Mutations in a nanobody directed at a polyketide cyclase/dehydrase family protein

The nanobody covers a largely helical, charge-rich surface of its target, a Pseudomonadota protein of the polyketide cyclase/dehydrase and lipid transport family. All structures and binding effects described here come from computation rather than experiment.

Target sequence: MSPRVHASHRIVVDAPVDKAFMFFTPAGEEWWVDGWKPAYVYPPDGRTESGMVFTTGEGDALTIWSLIDFDLEAHWSRYSRCTPASRTSIVDVRCVALDDSRTAVCVSYTVTALNAAGKAALKDFEGERFAAMIDDWADKIGKCRERLLAASIR

Starting nanobody sequence: QVQLQESGGGLVQPGGSLRLSCAASGFLLIYNGMSWVRQAPGEGREWVSSISGRSGKTFYAKSVKGRFTIARDNVKNTLYLLMDSLKSDDTAVYYCAKDNTKPPDRYDSWGQGTQVTVSS

This is the structural model for those sequences.
Amino acid sequence: MSPRVHASHRIVVDAPVDKAFMFFTPAGEEWWVDGWKPAYVYPPDGRTESGMVFTTGEGDALTIWSLIDFDLEAHWSRYSRCTPASRTSIVDVRCVALDDSRTAVCVSYTVTALNAAGKAALKDFEGERFAAMIDDWADKIGKCRERLLAASIR
Amino acid sequence: QVQLQESGGGLVQPGGSLRLSCAASGFLLIYNGMSWVRQAPGEGREWVSSISGRSGKTFYAKSVKGRFTIARDNVKNTLYLLMDSLKSDDTAVYYCAKDNTKPPDRYDSWGQGTQVTVSS
């Protein structure tokens, strides 16, 4: 069995593309991701920039994030997401304006298992199970839409 | 506090039908992804079906697609699993679970489970 899977799913977010893109940063996700508590390593103030490093979780759930690429003009970002006790992932976010008020967002994960626990987790990134997870992001964002649109996400 | 309570399980013959219910409190189903997960004796947990929050889009494991239907009533804050054409392979404890937005853990809350037994 391959220790690696790739999954991609598209959602629509009711926001202009420049705003929507910022929802998918560690600072933006503080508004809509339940239990999201990034600990910023660099920059220490948590401003989103290429080369940024932050952590989430503790113990076996400890996850190290690096923002590898952050392109405000192309509305594209790439994260390394590593949970040393389980798996490492490349996460891509690409945003395309549908119109002045709506954005298509494609979220892609490439997940490589580091051990047996990581292999068990790979099934979460397959087919409709992955699609269900990413569709839930659109619903969470929608709940917070007014606050997110008013926010100055840095 | 988040609570999930399943009901509606029972003994049924192959080809039969059941409807499981999951009463949720402490959060609103309309804003949260929800899943049904089952566990057969001596087996790991197996994802069965999910419904997204506000959009209500539904997702199914290959093993149940076309036979099971996930649904919810947002007014009663209750999740359902309508199971048709049941097979012996469907025998398991069925759990209602609240999805985690960005796991390390896929689910952040579970019900107590309800037993479904399909036997001739």

Residues are numbered sequentially along each chain, without an antibody numbering scheme. At the start, CDR1, CDR2 and nearby framework residues lie along the target's helical stretch from Glu128 to Lys143, while CDR3 reaches toward target Glu29, Val33, Trp36 and Trp137. Each mutant is compared with the parent sequence, meaning the best nanobody so far.

The R54S/S55R variant in CDR2 shows no predicted gain or loss in binding and is not retained. In the parent, Arg54 rests against target Asp139, and both positions hydrogen-bond to it through the backbone. In the mutant, Ser54 hardly reaches Asp139, but Arg55 forms a salt bridge with it, so one position may compensate for the other.

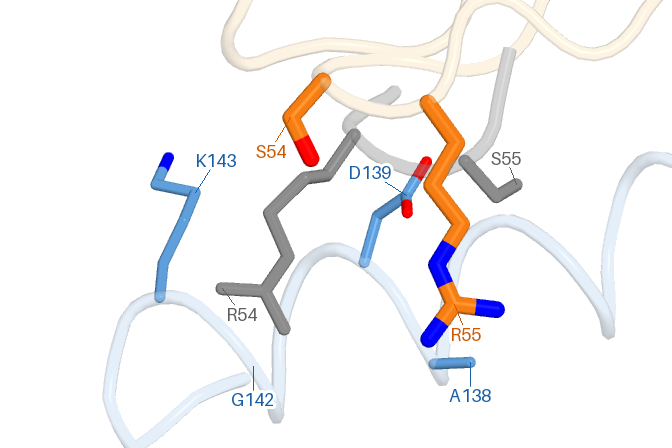
R54S and S55R near target Asp139 and Lys143, with old side chains in gray, new ones in orange and target residues in blue. In every panel, a dashed line is a polar contact in that particular model; the text follows the consensus of the predictions, so the two can differ.

F59M, in CDR2, is a predicted loss for binding. The parent's Phe59 lies across target Glu128, Ala131, Ala132 and Asp135. The mutant cannot be placed reliably, but a flexible methionine plausibly covers the small alanines less well than a flat ring does.

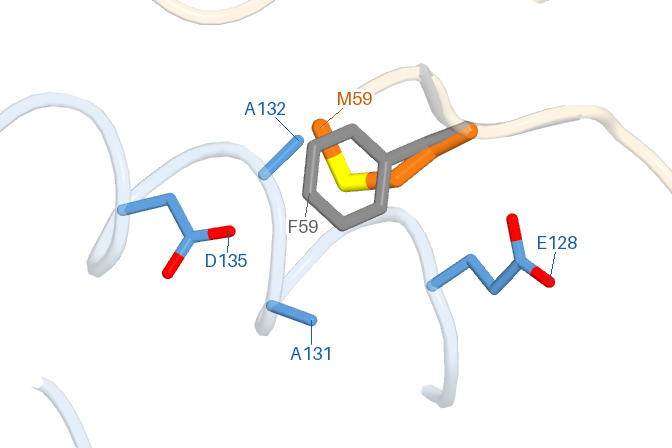
F59M overlaid on the parent's pose, with target Glu128, Ala131, Ala132 and Asp135.

When R54P is modeled, the complex is destabilized. Proline lacks an amide hydrogen and restricts the backbone, which could disrupt the backbone hydrogen bond between this CDR2 position and target Asp139. No dependable structure is available to confirm this.

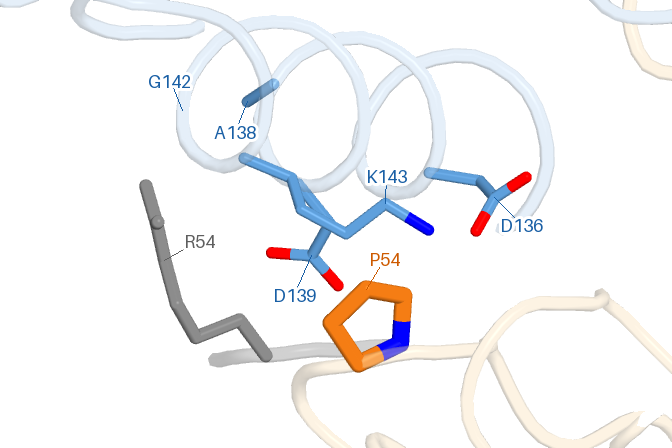
R54P near target Asp136, Asp139 and Lys143.

The R54T/T101Y variant is predicted to bind worse and is dropped. Besides Arg54, it replaces CDR3 Thr101, which touches target Val33 and hydrogen-bonds to Lys140 and, through the backbone, Trp137. Tyrosine may be too large here, but the mutant's placement is uncertain and neither mutation is tested alone.

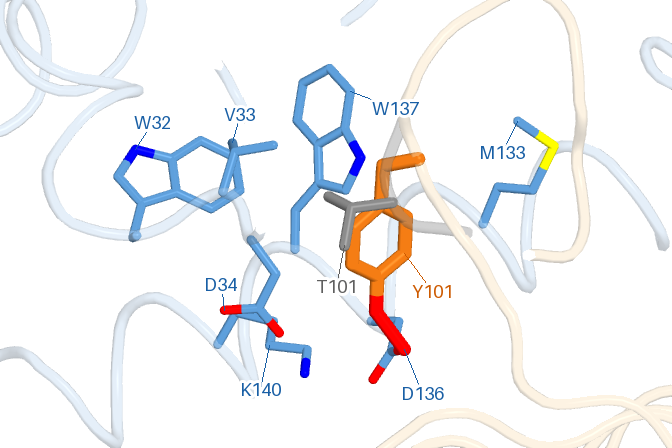
T101Y among target Val33, Trp137 and Lys140.

Y31W, in CDR1, is computed to be binding-neutral, and the parent keeps tyrosine. Either ring leans on target Lys143, so the larger one appears to add nothing useful.

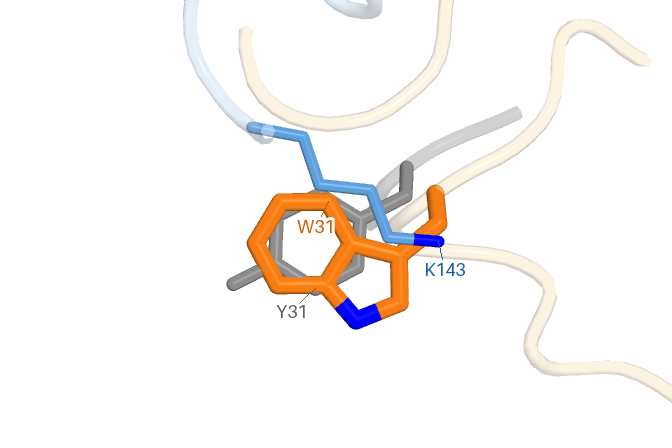
Y31W beside target Lys143.

Modeling K57L in CDR2 gives a less stable complex. The parent's Lys57 forms a salt bridge with target Asp135. The mutant's binding mode is unresolved, but leucine offers a carboxylate neither a charge nor a side-chain hydrogen bond, which probably explains the loss.

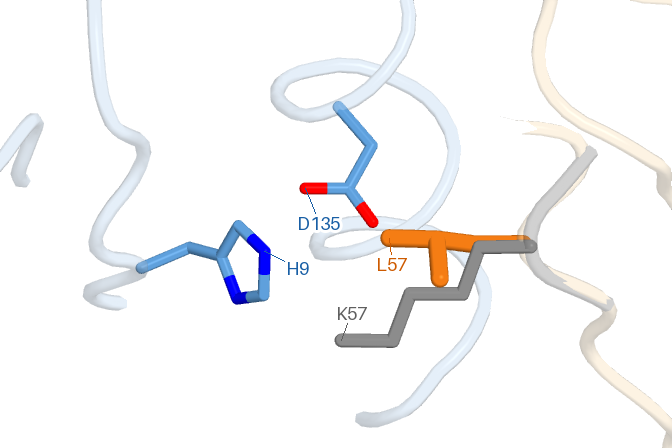
K57L overlaid on the parent's pose, with target His9 and Asp135.

The S50W variant is dropped, with weaker predicted binding. Ser50 of CDR2 only grazes target Ala132, but a light contact need not mean spare room. Tryptophan may crowd the helix or neighboring nanobody residues, although no reliable pose shows this.

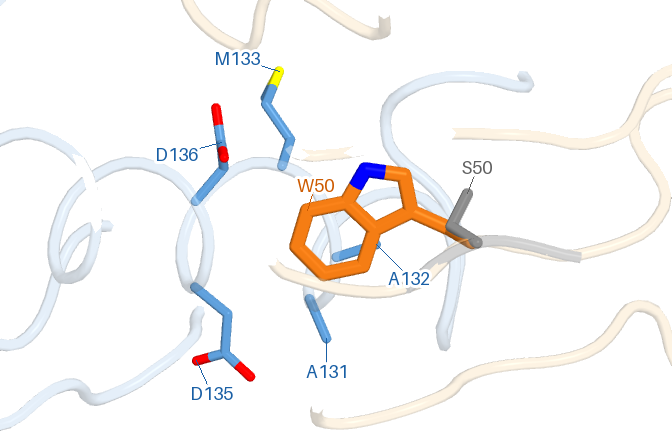
S50W overlaid on the parent's pose, with target Ala132, Met133 and Asp136.

S52D with S55D is a computed loss for binding. Both CDR2 serines hydrogen-bond to target Asp139, Ser55 through the backbone. The mutant's geometry is uncertain and the mutations are not separated, but added negative charge is likely repelled by target Asp135, Asp136 and Asp139.

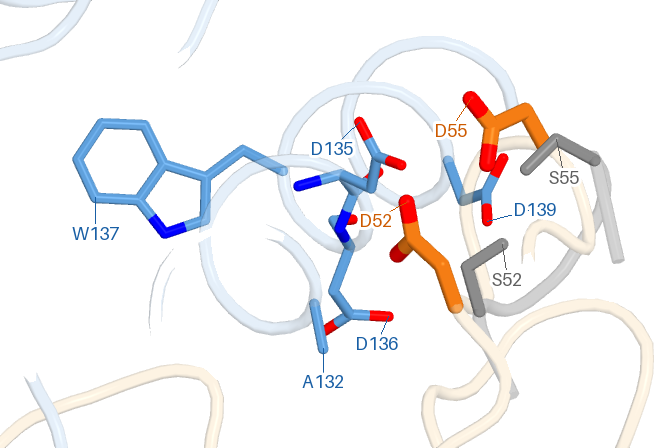
S52D and S55D overlaid on the parent's pose, with target Asp135, Asp136 and Asp139.

When S52T is modeled, the complex is greatly stabilized, and this mutant becomes the parent sequence. Thr52 preserves the hydrogen bond to target Asp139 and also packs against Asp135 and Asp136. Elsewhere, nanobody Asn32 gains a hydrogen bond to target Lys140, Gly53 a backbone hydrogen bond to target Asp136, and Lys57 packing against target Asp135. The added methyl group seems to fill a small gap and settle the loop on the helix without sacrificing the hydroxyl.

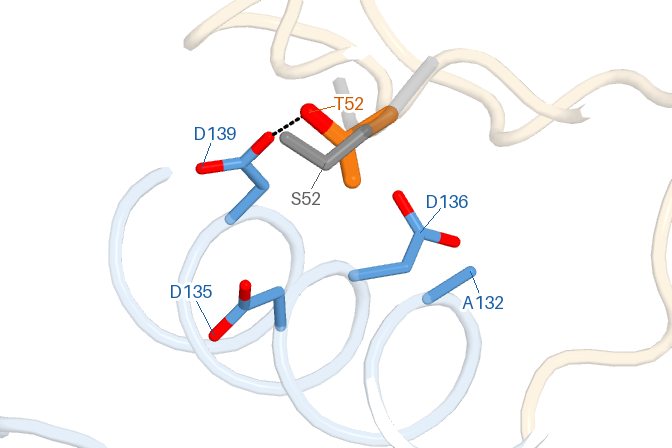
S52T against target Asp135, Asp136 and Asp139.

The Y107V variant in CDR3 is predicted to bind better and is carried forward. Tyr107 hydrogen-bonds to target Arg129, whereas valine scarcely contacts it, and neighboring nanobody Arg106 now packs against target Met133. The smaller residue may let the loop sit more comfortably, though the contacts do not fully explain the gain.

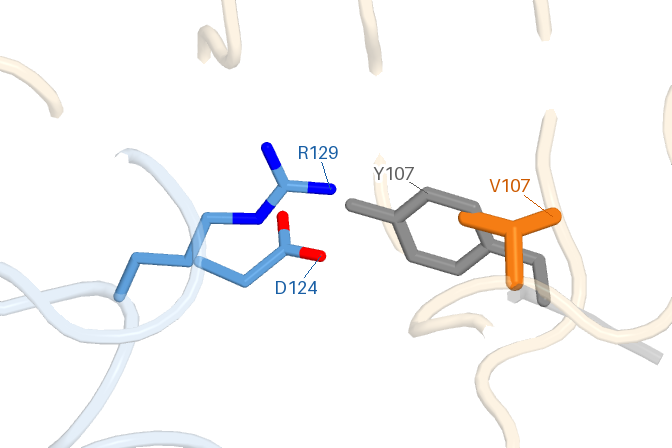
Y107V near target Asp124 and Arg129.

F59K is a large predicted loss for binding. Lys59 still lies against target Glu128, Ala131 and Ala132, and adds salt bridges to Glu128 and Asp135. However, the nanobody framework loses its hold on Glu128, both the backbone hydrogen bond from Tyr60 and the salt bridge from Lys65. Together with F59M, this suggests that the patch prefers an aromatic ring to a flexible chain, even one of complementary charge.

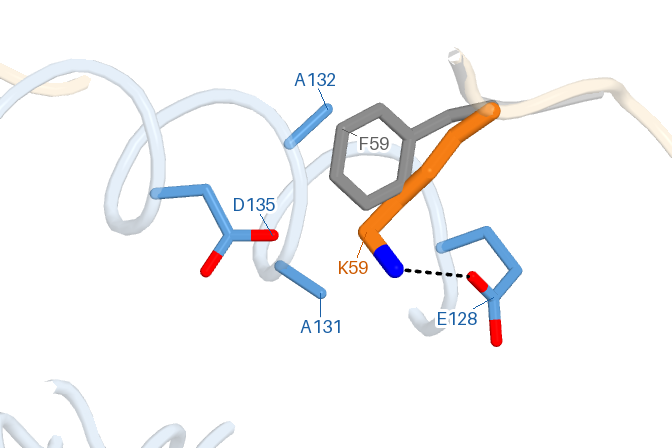
F59K against target Glu128, Ala131, Ala132 and Asp135.

With G33A in CDR1 and K102Q in CDR3, the modeled complex is destabilized. Position 33 trades a backbone hydrogen bond to target Asp136 for simple packing. Lys102 runs along target Val33, Trp36, Trp65 and Trp137 and pairs with Glu29, while glutamine manages only Trp36 contact and a hydrogen bond to Glu29. Nanobody Asn32 also loses its bond to target Lys140, among other shifts. Either mutation could be responsible.

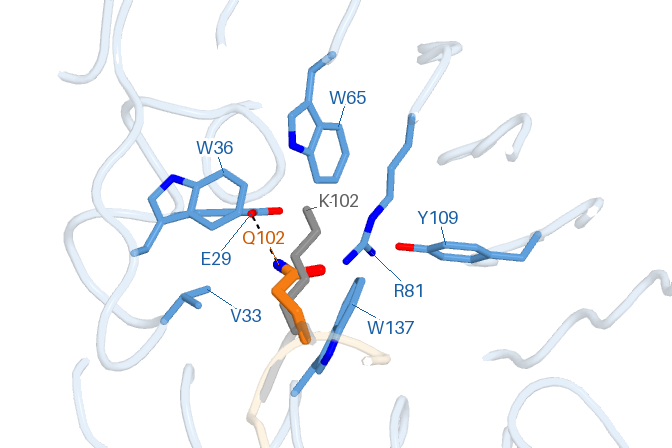
K102Q among target Glu29, Val33, Trp36, Trp65 and Trp137.

The Y31D/P103D variant is predicted to bind far better and becomes the parent sequence. In CDR1, Asp31 keeps the backbone hydrogen bond to target Lys140 and the packing against Lys143, and adds a salt bridge to the latter. In CDR3, position 103 exchanges contact with target Met133 and a backbone hydrogen bond to Arg81 for salt bridges with target Arg81 and Arg87. Both aspartates meet basic residues, which probably underlies the gain, but their separate shares are unknown.

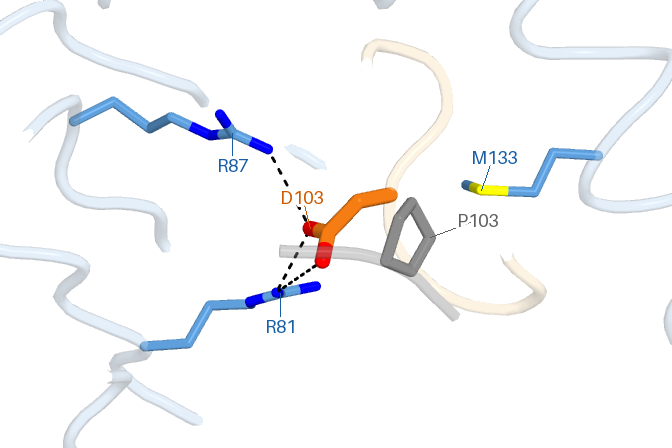
P103D near target Arg81, Arg87 and Met133.

D99Q, in CDR3, is binding-neutral in the model and is not adopted. Glutamine lies against target Arg129, which aspartate only brushes, and nanobody Asp108 no longer sits close to the like-charged target Asp34. Both changes look favorable, so the contacts leave the result unexplained.

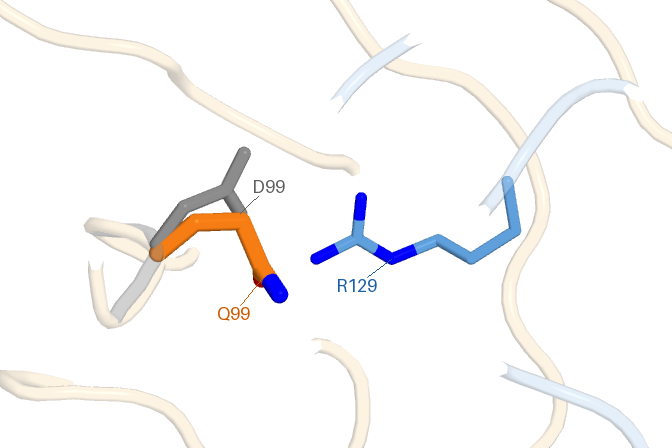
D99Q beside target Arg129.

When D31Y and P104E are modeled together, the complex is destabilized. Restoring Tyr31 removes the salt bridge to target Lys143. Pro104 of CDR3 sits against target Asp124, Phe125, Arg129 and Met133, whereas glutamate moves to target Ala61 and Thr83 and pairs with Arg87. Nanobody Asp103 meanwhile loses its bridges to target Arg81 and Arg87. The adjacent acids may compete, but the loss cannot be assigned to one mutation.

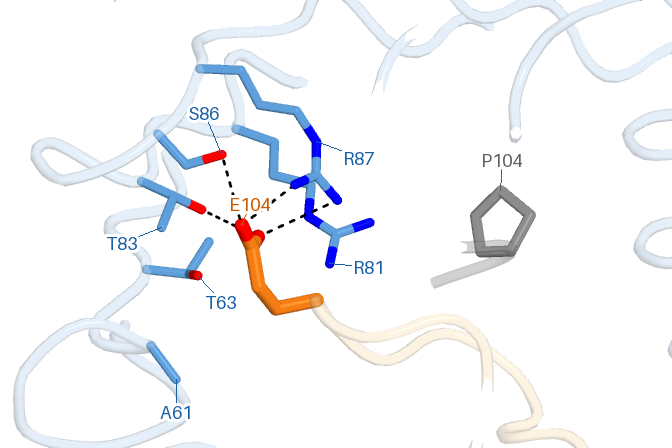
P104E with the parent overlaid on the mutant's pose, near target Ala61, Arg81, Thr83 and Arg87.

The K57H variant brings neither gain nor loss in predicted binding, so lysine stays. Histidine replaces the salt bridge and packing at target Asp135 with a hydrogen bond. Set beside K57L, this suggests that a polar partner for Asp135 matters more than a full positive charge.

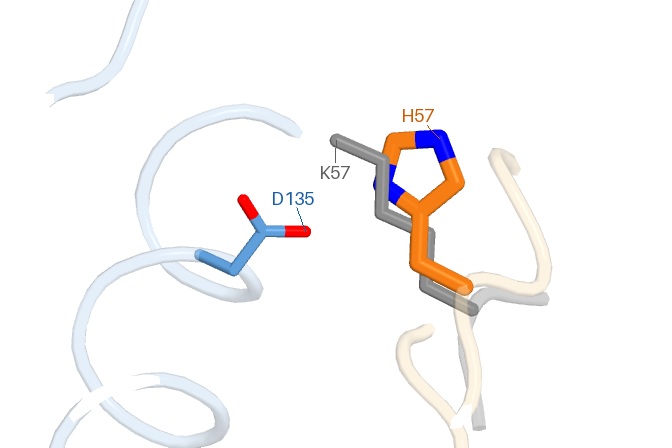
K57H beside target Asp135.

R106K, in CDR3, is predicted to be binding-neutral and is not retained. In this parent, Arg106 hydrogen-bonds to the backbone of target Asp60 and touches Ala61, but sits near the positive target Arg87. Lysine makes no lasting contact, so lost interactions and relieved repulsion may cancel.

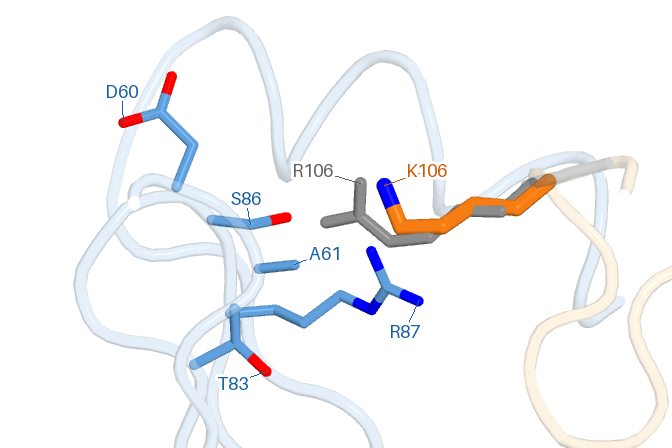
R106K near target Asp60, Ala61 and Arg87.

The best design overall carries Y31D, S52T, P103D and Y107V, and is predicted to bind far better than the starting nanobody, with a confidently modeled interface.

Final nanobody sequence: QVQLQESGGGLVQPGGSLRLSCAASGFLLIDNGMSWVRQAPGEGREWVSSITGRSGKTFYAKSVKGRFTIARDNVKNTLYLLMDSLKSDDTAVYYCAKDNTKDPDRVDSWGQGTQVTVSS

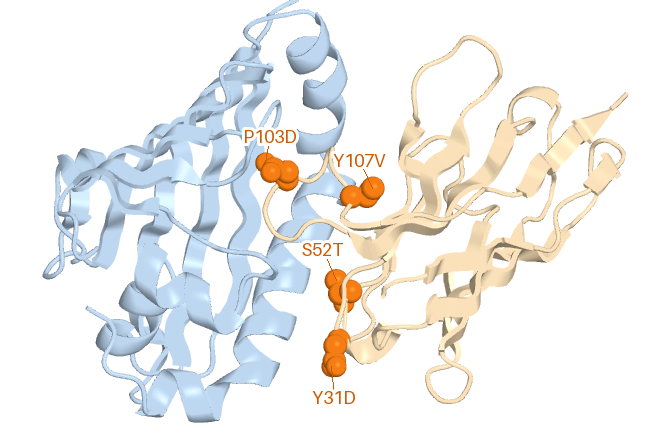
The final complex, with the target in pale blue, the nanobody in pale orange and the Y31D, S52T, P103D and Y107V side chains as orange spheres.

The predictions favor a binder that matches the target's charges patch by patch. Against target Asp135, Asp136 and Asp139, CDR2 does best with threonine at position 52 and a hydrogen-bond donor such as lysine or histidine at 57. Phenylalanine is preferred at 59, covering target Ala131 and Ala132 while the framework holds Glu128. Aspartates at binder positions 31 and 103, favored as a pair, face target Lys143 and Arg81/Arg87 respectively, and valine outperforms tyrosine at 107. Binder Gly33, Thr101, Lys102 and Pro104 are worth preserving, although that evidence comes only from double mutants, while positions 99 and 106 tolerate the replacements tried. The predictions disfavor acids together at 52 and 55, proline at 54, tryptophan at 50, leucine at 57 and flexible chains at 59, even where these add salt bridges.